# Reading a nanobody interface, one side chain at a time

The starting design is a nanobody modelled with all three of its binding loops against the target, a nuclear transport factor 2 family protein from Actinomycetes.

Target sequence: MCEGSGTVSVLDELVRMETEGWQALTTPSGADYYDEHLTANAMMAFPFGVMGREEAVESLRAGDPWASFEISEPQVVELTDDSAILVYRASAQREGAPAYTAVMTSVFVREDGRWLLAFHQQSPT

Starting nanobody: QVQLVESGGGLVQAGGSLRLSCAASGSIFFAYMVGWYRQAPGKQRELVAAILIYGRIIYADSVKGRFTLSRDNAKNTVYLQMNSLKPEDTAVYYCNVNFFFSYWGQGTQVTVSS

Structure prediction before any mutation:
């Protein structure tokens, strides 16, 4: 399929979305970004278990903002015209704490013309 | 939501020992950075000791050789054994879990008298 030259790729769109989420998490109100950009049935998976949408948002709202972050090595797997997987490395640090690093997997679906996060999983490194 | 409960603080003479405990309401210690921070009046909060991802333990230079951090994953509890205490160790000690989410306990006072 020929996409128009110079158009934004799915990779670029999803990196932008993910970066906006990380940027939001550098502020005290960052959980609001996810409250607006998660699908209704979204889940997040961590080594301790799976969180549904409400628990994930509440946990983010209760936490400390990040002081800094870096996204690297992003890759995309396009599943359908309206669904894709973004995989990337993140490094992030809260004030006065050791850096947290992980490989991140985010599954996005398009609903009503907007990308929303349907699933997120972290593999700490 | 995860809750962290610290215990074991108190008043102790210089040279003495205390053991701090931090119990979690859920099974979150096995995977993430878990540790102790302290804050003396008028000072910034500082890292004391932490268990990093994959189990490596780090210590602030000021406590190396005197403090020992350990954990019991079955009890979701982290311990800080503090030996050879000095007056400069006087602070409120906070347990913290730090990964994508960050959780803090309420703190436990440690006071070391001369």
């Amino acid at each position: 399929m020929c996409e128009g030259s110079g158009t934004v790729s799915v990779l670029d769109e999803l990196v932008r979305m993910e970066t906006e989420g990380w940027q939001a998490l550098t502020t005290p109100s960052g959980a609001d970004y996810y409250d607006e950009h998660l699908t209704a049935n979204a889940m997040m998976a961590f080594p301790f278990g799976v969180m549904g949408r409400e628990e994930a948002v509440e946990s983010l709202r209760a936490g400390d903002p990040w002081a800094s972050f870096e996204i690297s090595e992003p890759q995309v797997v396009e599943l359908t015209d309206d669904s894709a997987i973004l995989v990337y490395r993140a490094s992030a640090q809260r004030e006065g704490a050791p850096a947290y690093t992980a490989v991140m997997t985010s599954v996005f679906v398009r609903e009503d013309g907007r990308w929303l996060l349907a699933f997120h999983q972290q593999s700490p490194t | 939501q995860v809750q962290l409960v610290e215990s074991g603080g108190g008043l102790v003479q210089a040279g003495g020992s205390l053991r701090l405990s931090c119990a979690a309401s859920g099974s979150i210690f096995f995977a993430y950075m878990v540790g102790w921070y302290r804050q003396a009046p008028g000072k910034q909060r500082e890292l004391v000791a932490a268990i990093l991802i994959y189990g490596r333990i780090i210590y602030a230079d000021s406590v190396k050789g005197r403090f020992t951090l350990s954990r019991d994953n079955a009890k979701n509890t982290v311990y800080l054994q503090m030996n050879s205490l000095k007056p400069e160790d006087t602070a409120v000690y906070y347990c913290n879990v730090n990964f994508f989410f960050s959780y803090w306990g309420q703190g436990t006072q440690v006071t070391v008298s001369s």

In the binder's CDR3 loop, F99, F100 and F101 lie on a largely hydrophobic surface around target F46, while N98 and the loop's backbone hydrogen-bond to target R94. CDR1 rests on target P47 and F48, and CDR2 reaches target P98, P124 and T125. Residues are numbered sequentially along each chain, without an antibody scheme.

Every structure here is predicted, and each binding outcome is computed from its interface rather than measured. Each variant makes one substitution in the working design, meaning the best one so far.

## CDR1 and CDR3 around target F48 and R94

What does Y32F, which removes a hydroxyl from CDR1, do?

Result: Predicted affinity is about the same. Either ring lies against target F48, so the hydroxyl seems dispensable, although binder M33 loses touch with target A99. The working design stays as it is.

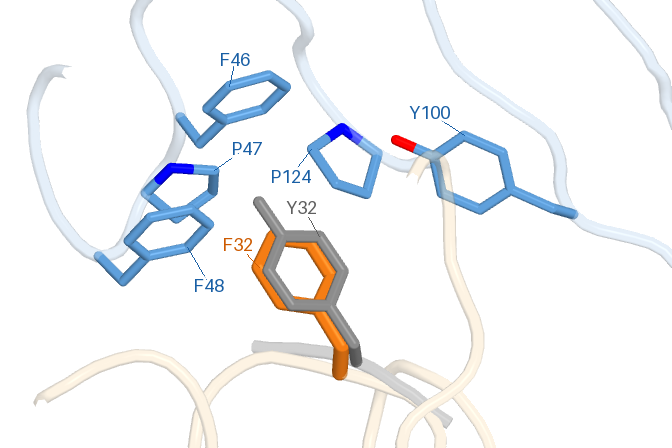
Y32F near target P47 and F48, with the old side chain gray, the new one orange and target residues blue. These views use one predicted model apiece and draw its polar contacts as dashes; a bond that most other predictions lack is treated as absent in the text.

What happens when N98A trims a CDR3 asparagine to alanine?

Result: The variant comes out about level in the prediction and is set aside. A hydrogen bond to target R94 and some CDR1 contacts go, while binder F100 gains target W66 and Y100, perhaps in compensation.

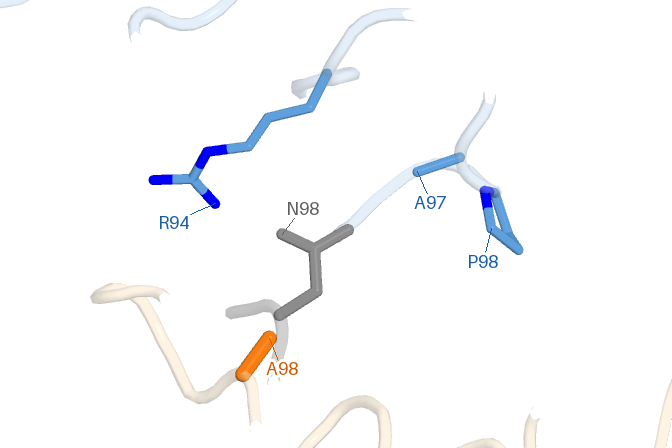
N98A beside target R94, A97 and P98.

How does a tryptophan in CDR1, I28W, fare?

Result: Predicted binding is essentially unchanged. The isoleucine has no consistent partner and the tryptophan reaches target F48, but the extra contact brings no clear benefit. Binder I28 stays.

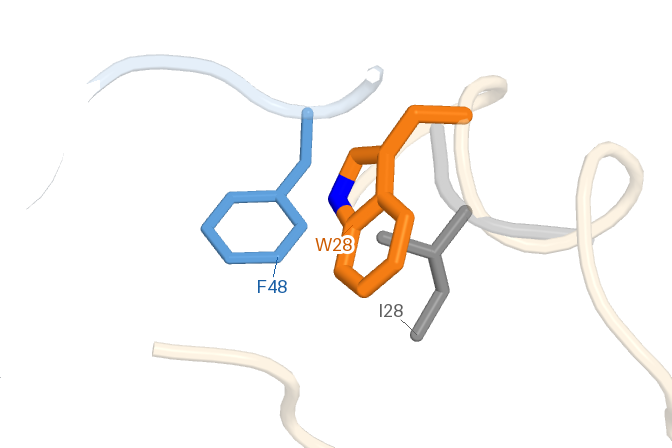
I28W and target F48, with the old binder overlaid on the new pose.

What if F100D puts an aspartate in CDR3?

Result: Predicted affinity falls sharply. Binder F100 nestles among target W22, L25, F46, L60 and Q122, with its backbone bonded to target R94. The variant cannot be placed reliably, so its contacts are unknown. Trading a large ring for a small charged group is probably costly in such oily surroundings.

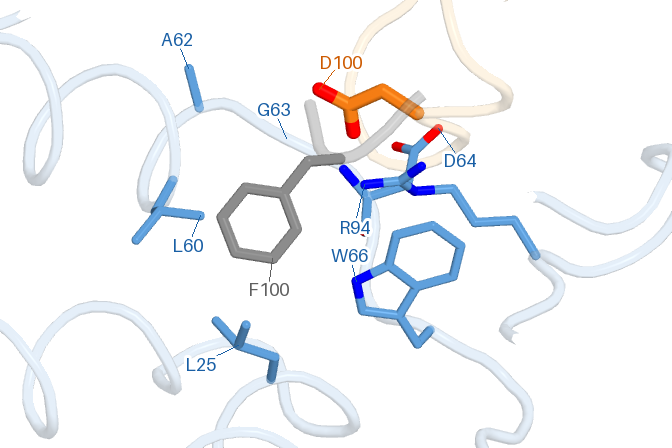
F100D superimposed on the earlier design's pose, near target L25, L60, W66 and R94.

And an aspartate in CDR1, Y32D?

Result: This is predicted to improve binding greatly, and it enters the working design. The tyrosine leans on target F48, whereas the aspartate has no lasting contact. Binder N98 gains a hydrogen bond to the backbone of target P98, while binder A31 leaves target P47 and binder M33 leaves target P98 and A99. The loops may settle better without a ring here, but the contacts do not explain so large a gain.

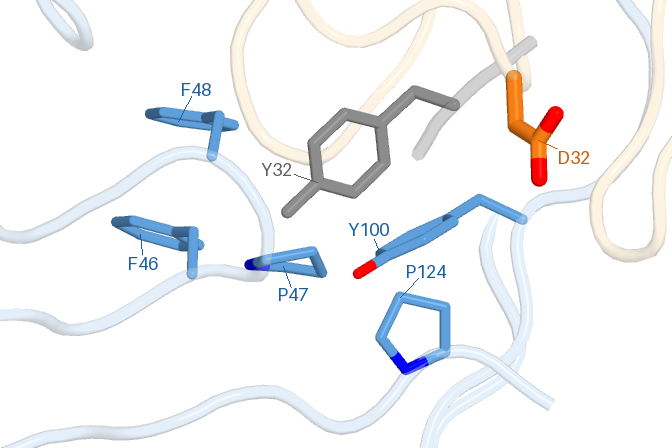
Y32D with target F46, P47 and F48.

## CDR2 at the target's C-terminus

What comes of enlarging a CDR2 ring with Y54W?

Result: The variant comes out far behind in the prediction. The tyrosine rests against target T125, but tryptophan only grazes target P124 and T125, suggesting that its wider ring fits poorly.

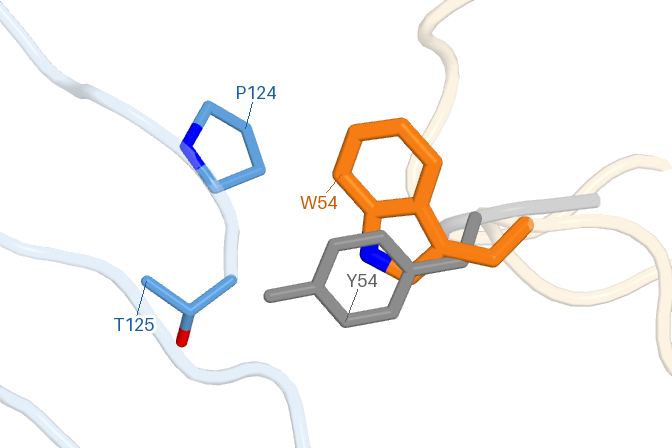
Y54W next to target P124 and T125.

How about leucine at the same position, Y54L?

Result: It is much less likely to bind, by the model. Leucine gives up target T125 without finding another partner, and binder M33 loses target Y100. Hydrophobicity alone appears insufficient here.

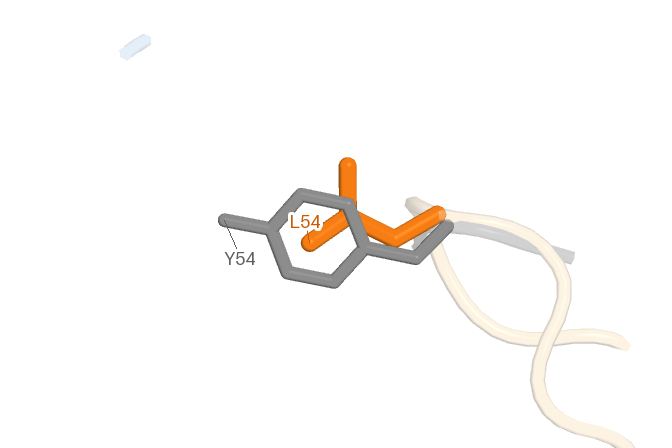
Y54L, with the old binder overlaid on the new pose and no target residue near enough to draw.

## Along CDR3

What does S102A, a change from serine to alanine, do?

Result: Predicted affinity drops steeply. Serine touches target G63 and R94, while alanine keeps only the arginine, and binder F30 parts from target P47. The hydroxyl may suit this polar edge of the site, though no hydrogen bond is seen for it.

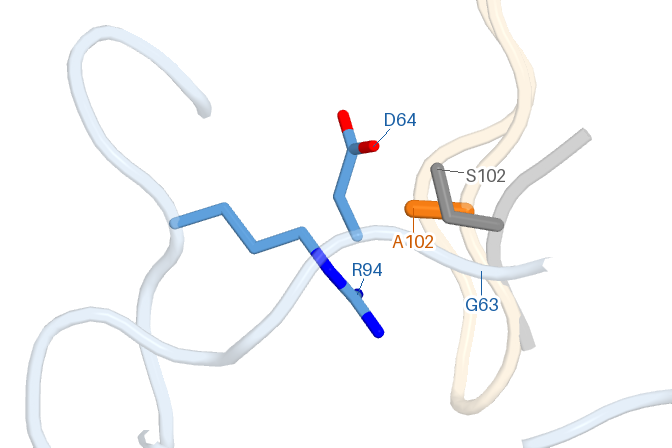
S102A among target G63, D64 and R94.

What if F100Y adds a hydroxyl to the middle phenylalanine?

Result: It is predicted to impair binding. The ring keeps the same neighbours, and the backbone bond to target R94 survives. Elsewhere, binder M33 loses target Y100 and binder N98 loses its bond to target P98. Burying a hydroxyl may carry a cost, consistent with the aspartate result, but the local contacts do not show one.

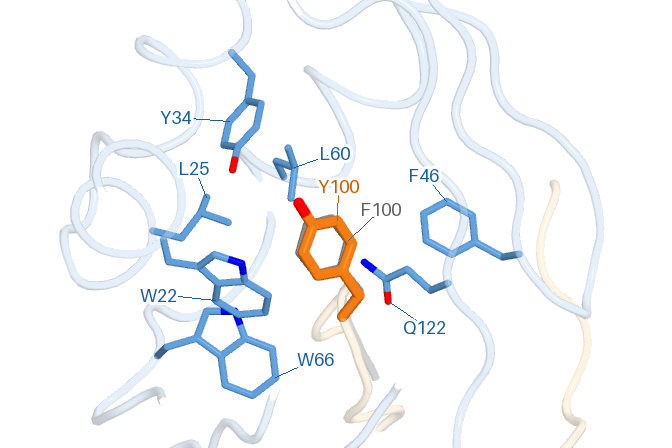
F100Y surrounded by target W22, L25, F46, L60 and Q122.

How does the neighbouring position respond to F99L?

Result: Predicted affinity falls. Binder F99 spans target F46, F48, Y100 and P124. Leucine retains target F48 and Y100 and the backbone bond to target R94, but seems too small to cover the rest.

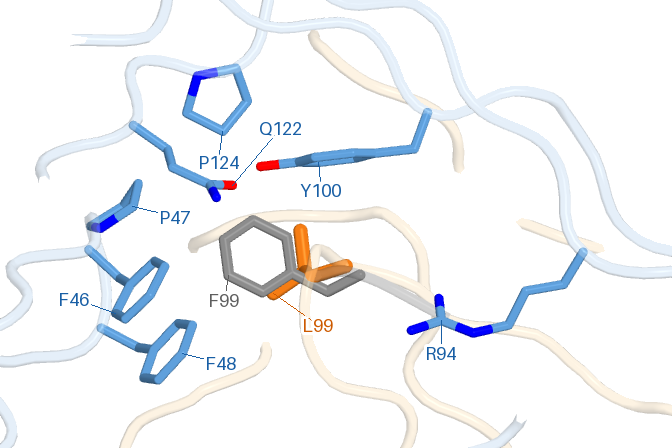
F99L facing target F46, F48, Y100 and P124.

What about a longer, flexible side chain, F99M?

Result: This variant finishes far behind the working design in the prediction. The backbone bond again holds, but methionine lies against target F48 alone. Together, the two substitutions suggest that a broad, flat ring is needed to bridge this surface.

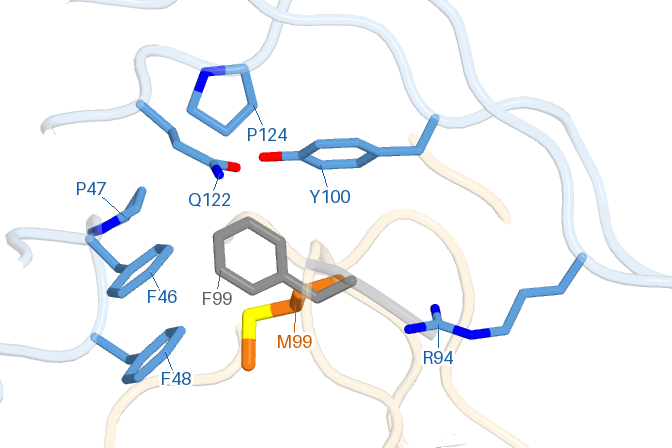
F99M with target F46, F48, R94, Y100 and P124.

## CDR2 and CDR1 on the flanks

What happens when I53N swaps a hydrocarbon side chain for an amide?

Result: Predicted affinity rises, and I53N joins Y32D in the working design. Isoleucine touches target P124, whereas asparagine hydrogen-bonds to the backbone of target T101 and T125 and sits against the latter. Satisfying those backbone groups plausibly outweighs two losses: binder F30's contact with target P47 and binder N98's bond to target P98.

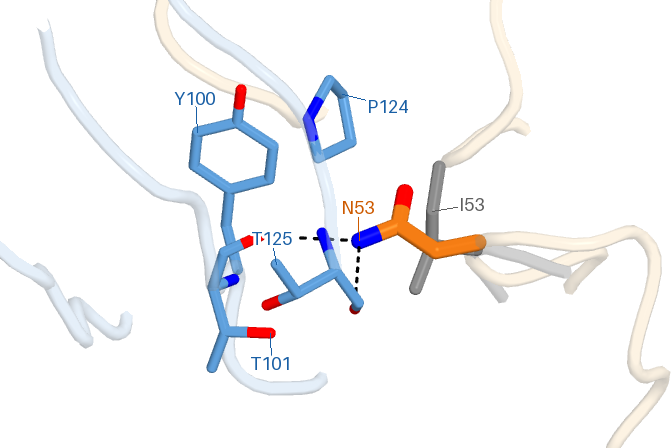
I53N near target T101, P124 and T125.

What does a charge next door, L52E, bring?

Result: It is predicted to impair binding severely. Glutamate meets target P98 as leucine does, but the nanobody shifts. Binder Q1, V2 and F30 gain contacts, while binder I28, M33 and Y37 lose theirs with target F48, Y100 and A97, respectively. A proline ring offers a carboxylate no partner, which may contribute.

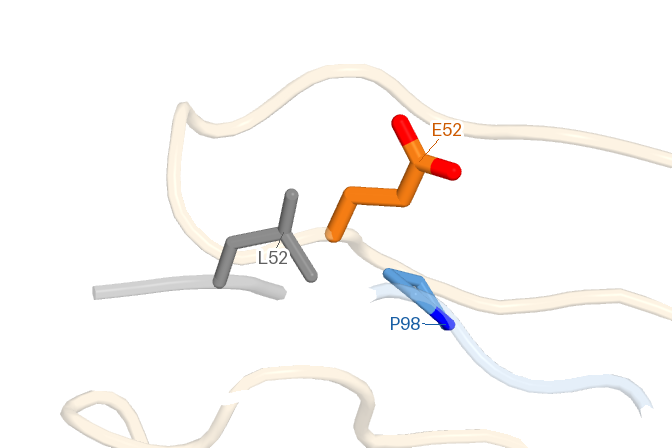
L52E beside target P98.

Over in CDR1, how does S27V fare?

Result: The variant is far less likely to bind, by the model. Serine only brushes target F48, while valine settles against it, and binder N53 and N98 gain hydrogen bonds. However, binder I28 loses target F48, binder Y37 loses target A97, and binder Y54 loses its hydrogen bond to the backbone of target P124. The new contact may come at the expense of the wider fit.

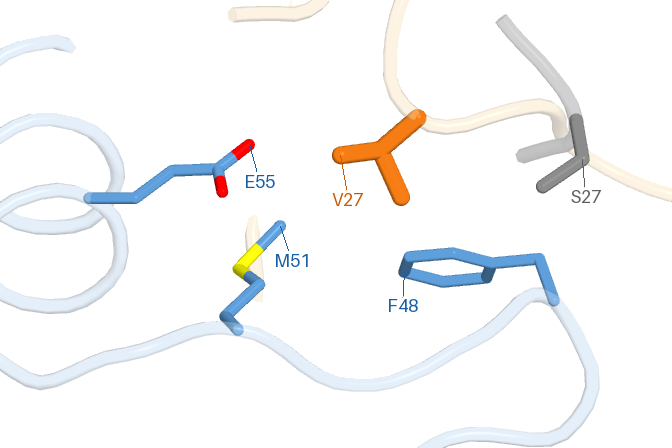
S27V near target F48, M51 and E55, with the old binder overlaid on the new pose.

Back in CDR2, what if Y54T keeps a hydroxyl on a shorter side chain?

Result: Predicted affinity falls a long way. Threonine keeps neither the bond to target P124 nor the contact with target T125. Binder Q1 and F30 pick up contacts as binder I28, M33 and Y37 shed them. Alongside tryptophan and leucine, this points to a need for tyrosine's particular shape and reach.

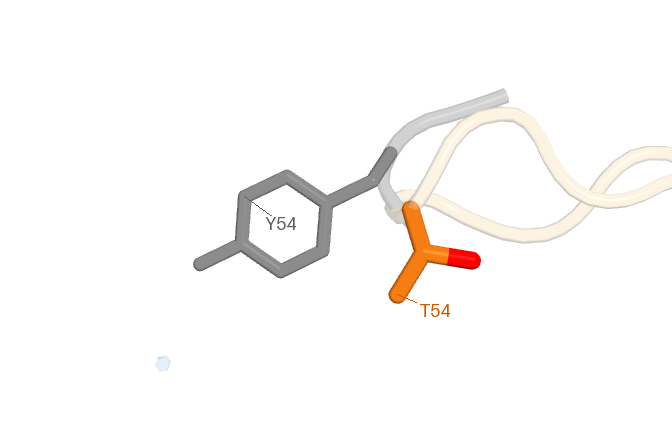
Y54T, with the old binder overlaid on the new pose and no target residue within drawing range.

## Against target F46 and P98

What is the effect of F101Y in CDR3?

Result: It is predicted to impair binding strongly. Phenylalanine contacts target F46, M51, S59 and L60, of which tyrosine keeps only M51 and S59. Binder F100 also loses target W22. Accommodating the hydroxyl may push the loop out of its hydrophobic seat.

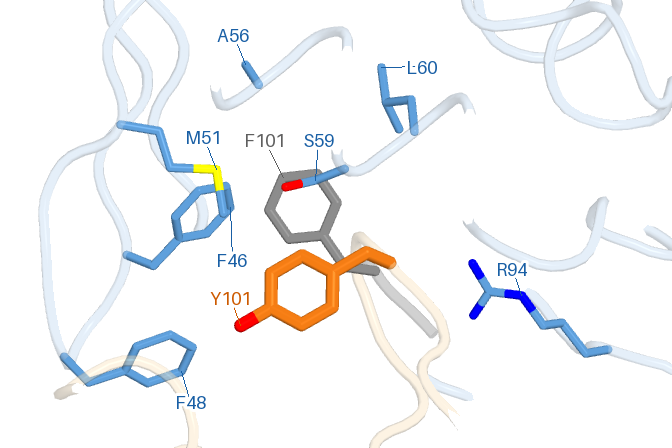
F101Y among target F46, M51, S59 and L60.

How does an aromatic ring in CDR2, L52F, compare with leucine?

Result: It comes out far behind in the prediction. Both side chains touch target P98. Binder F30 and F100 gain contacts, but binder I28, M33 and Y37 lose the same ones as with L52E. Since a charged and a nonpolar replacement share these losses, leucine's size and shape may be what matters.

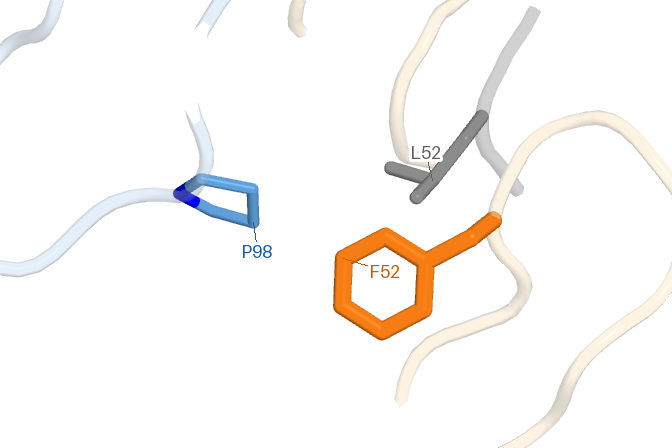
L52F against target P98.

## What this target wants

The best design overall carries Y32D and I53N. It has a confidently modelled interface and comes out far ahead of the start in the prediction.

Final nanobody: QVQLVESGGGLVQAGGSLRLSCAASGSIFFADMVGWYRQAPGKQRELVAAILNYGRIIYADSVKGRFTLSRDNAKNTVYLQMNSLKPEDTAVYYCNVNFFFSYWGQGTQVTVSS

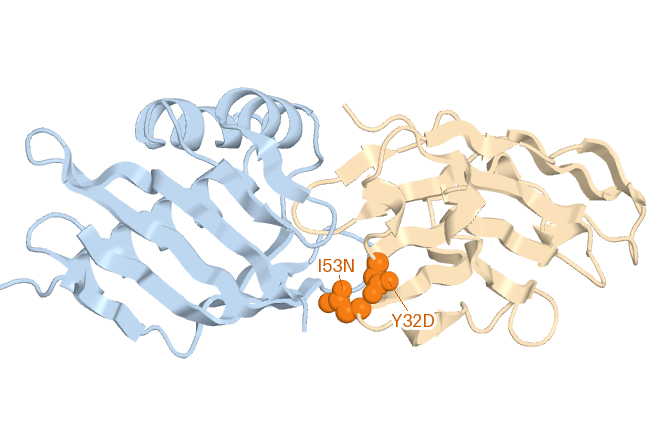
The final complex, with the target pale blue, the binder pale orange and the side chains changed by Y32D and I53N as orange spheres.

The predictions favor a core of phenylalanines at binder positions 99, 100 and 101, covering the hydrophobic surface around target F46 while the loop's backbone bonds to target R94. They disfavor leucine or methionine at 99, aspartate at 100, and an added hydroxyl at 100 or 101. At binder position 102, they prefer serine to alanine.

In CDR2, they favor leucine at 52 against target P98, asparagine at 53 to bond with the target's backbone, and tyrosine at 54 to reach its C-terminus. In CDR1, aspartate at 32 is preferred to an aromatic ring. Simply adding contact with target F48 is not rewarded: it makes little predicted difference from binder position 28 and carries a large predicted cost from position 27.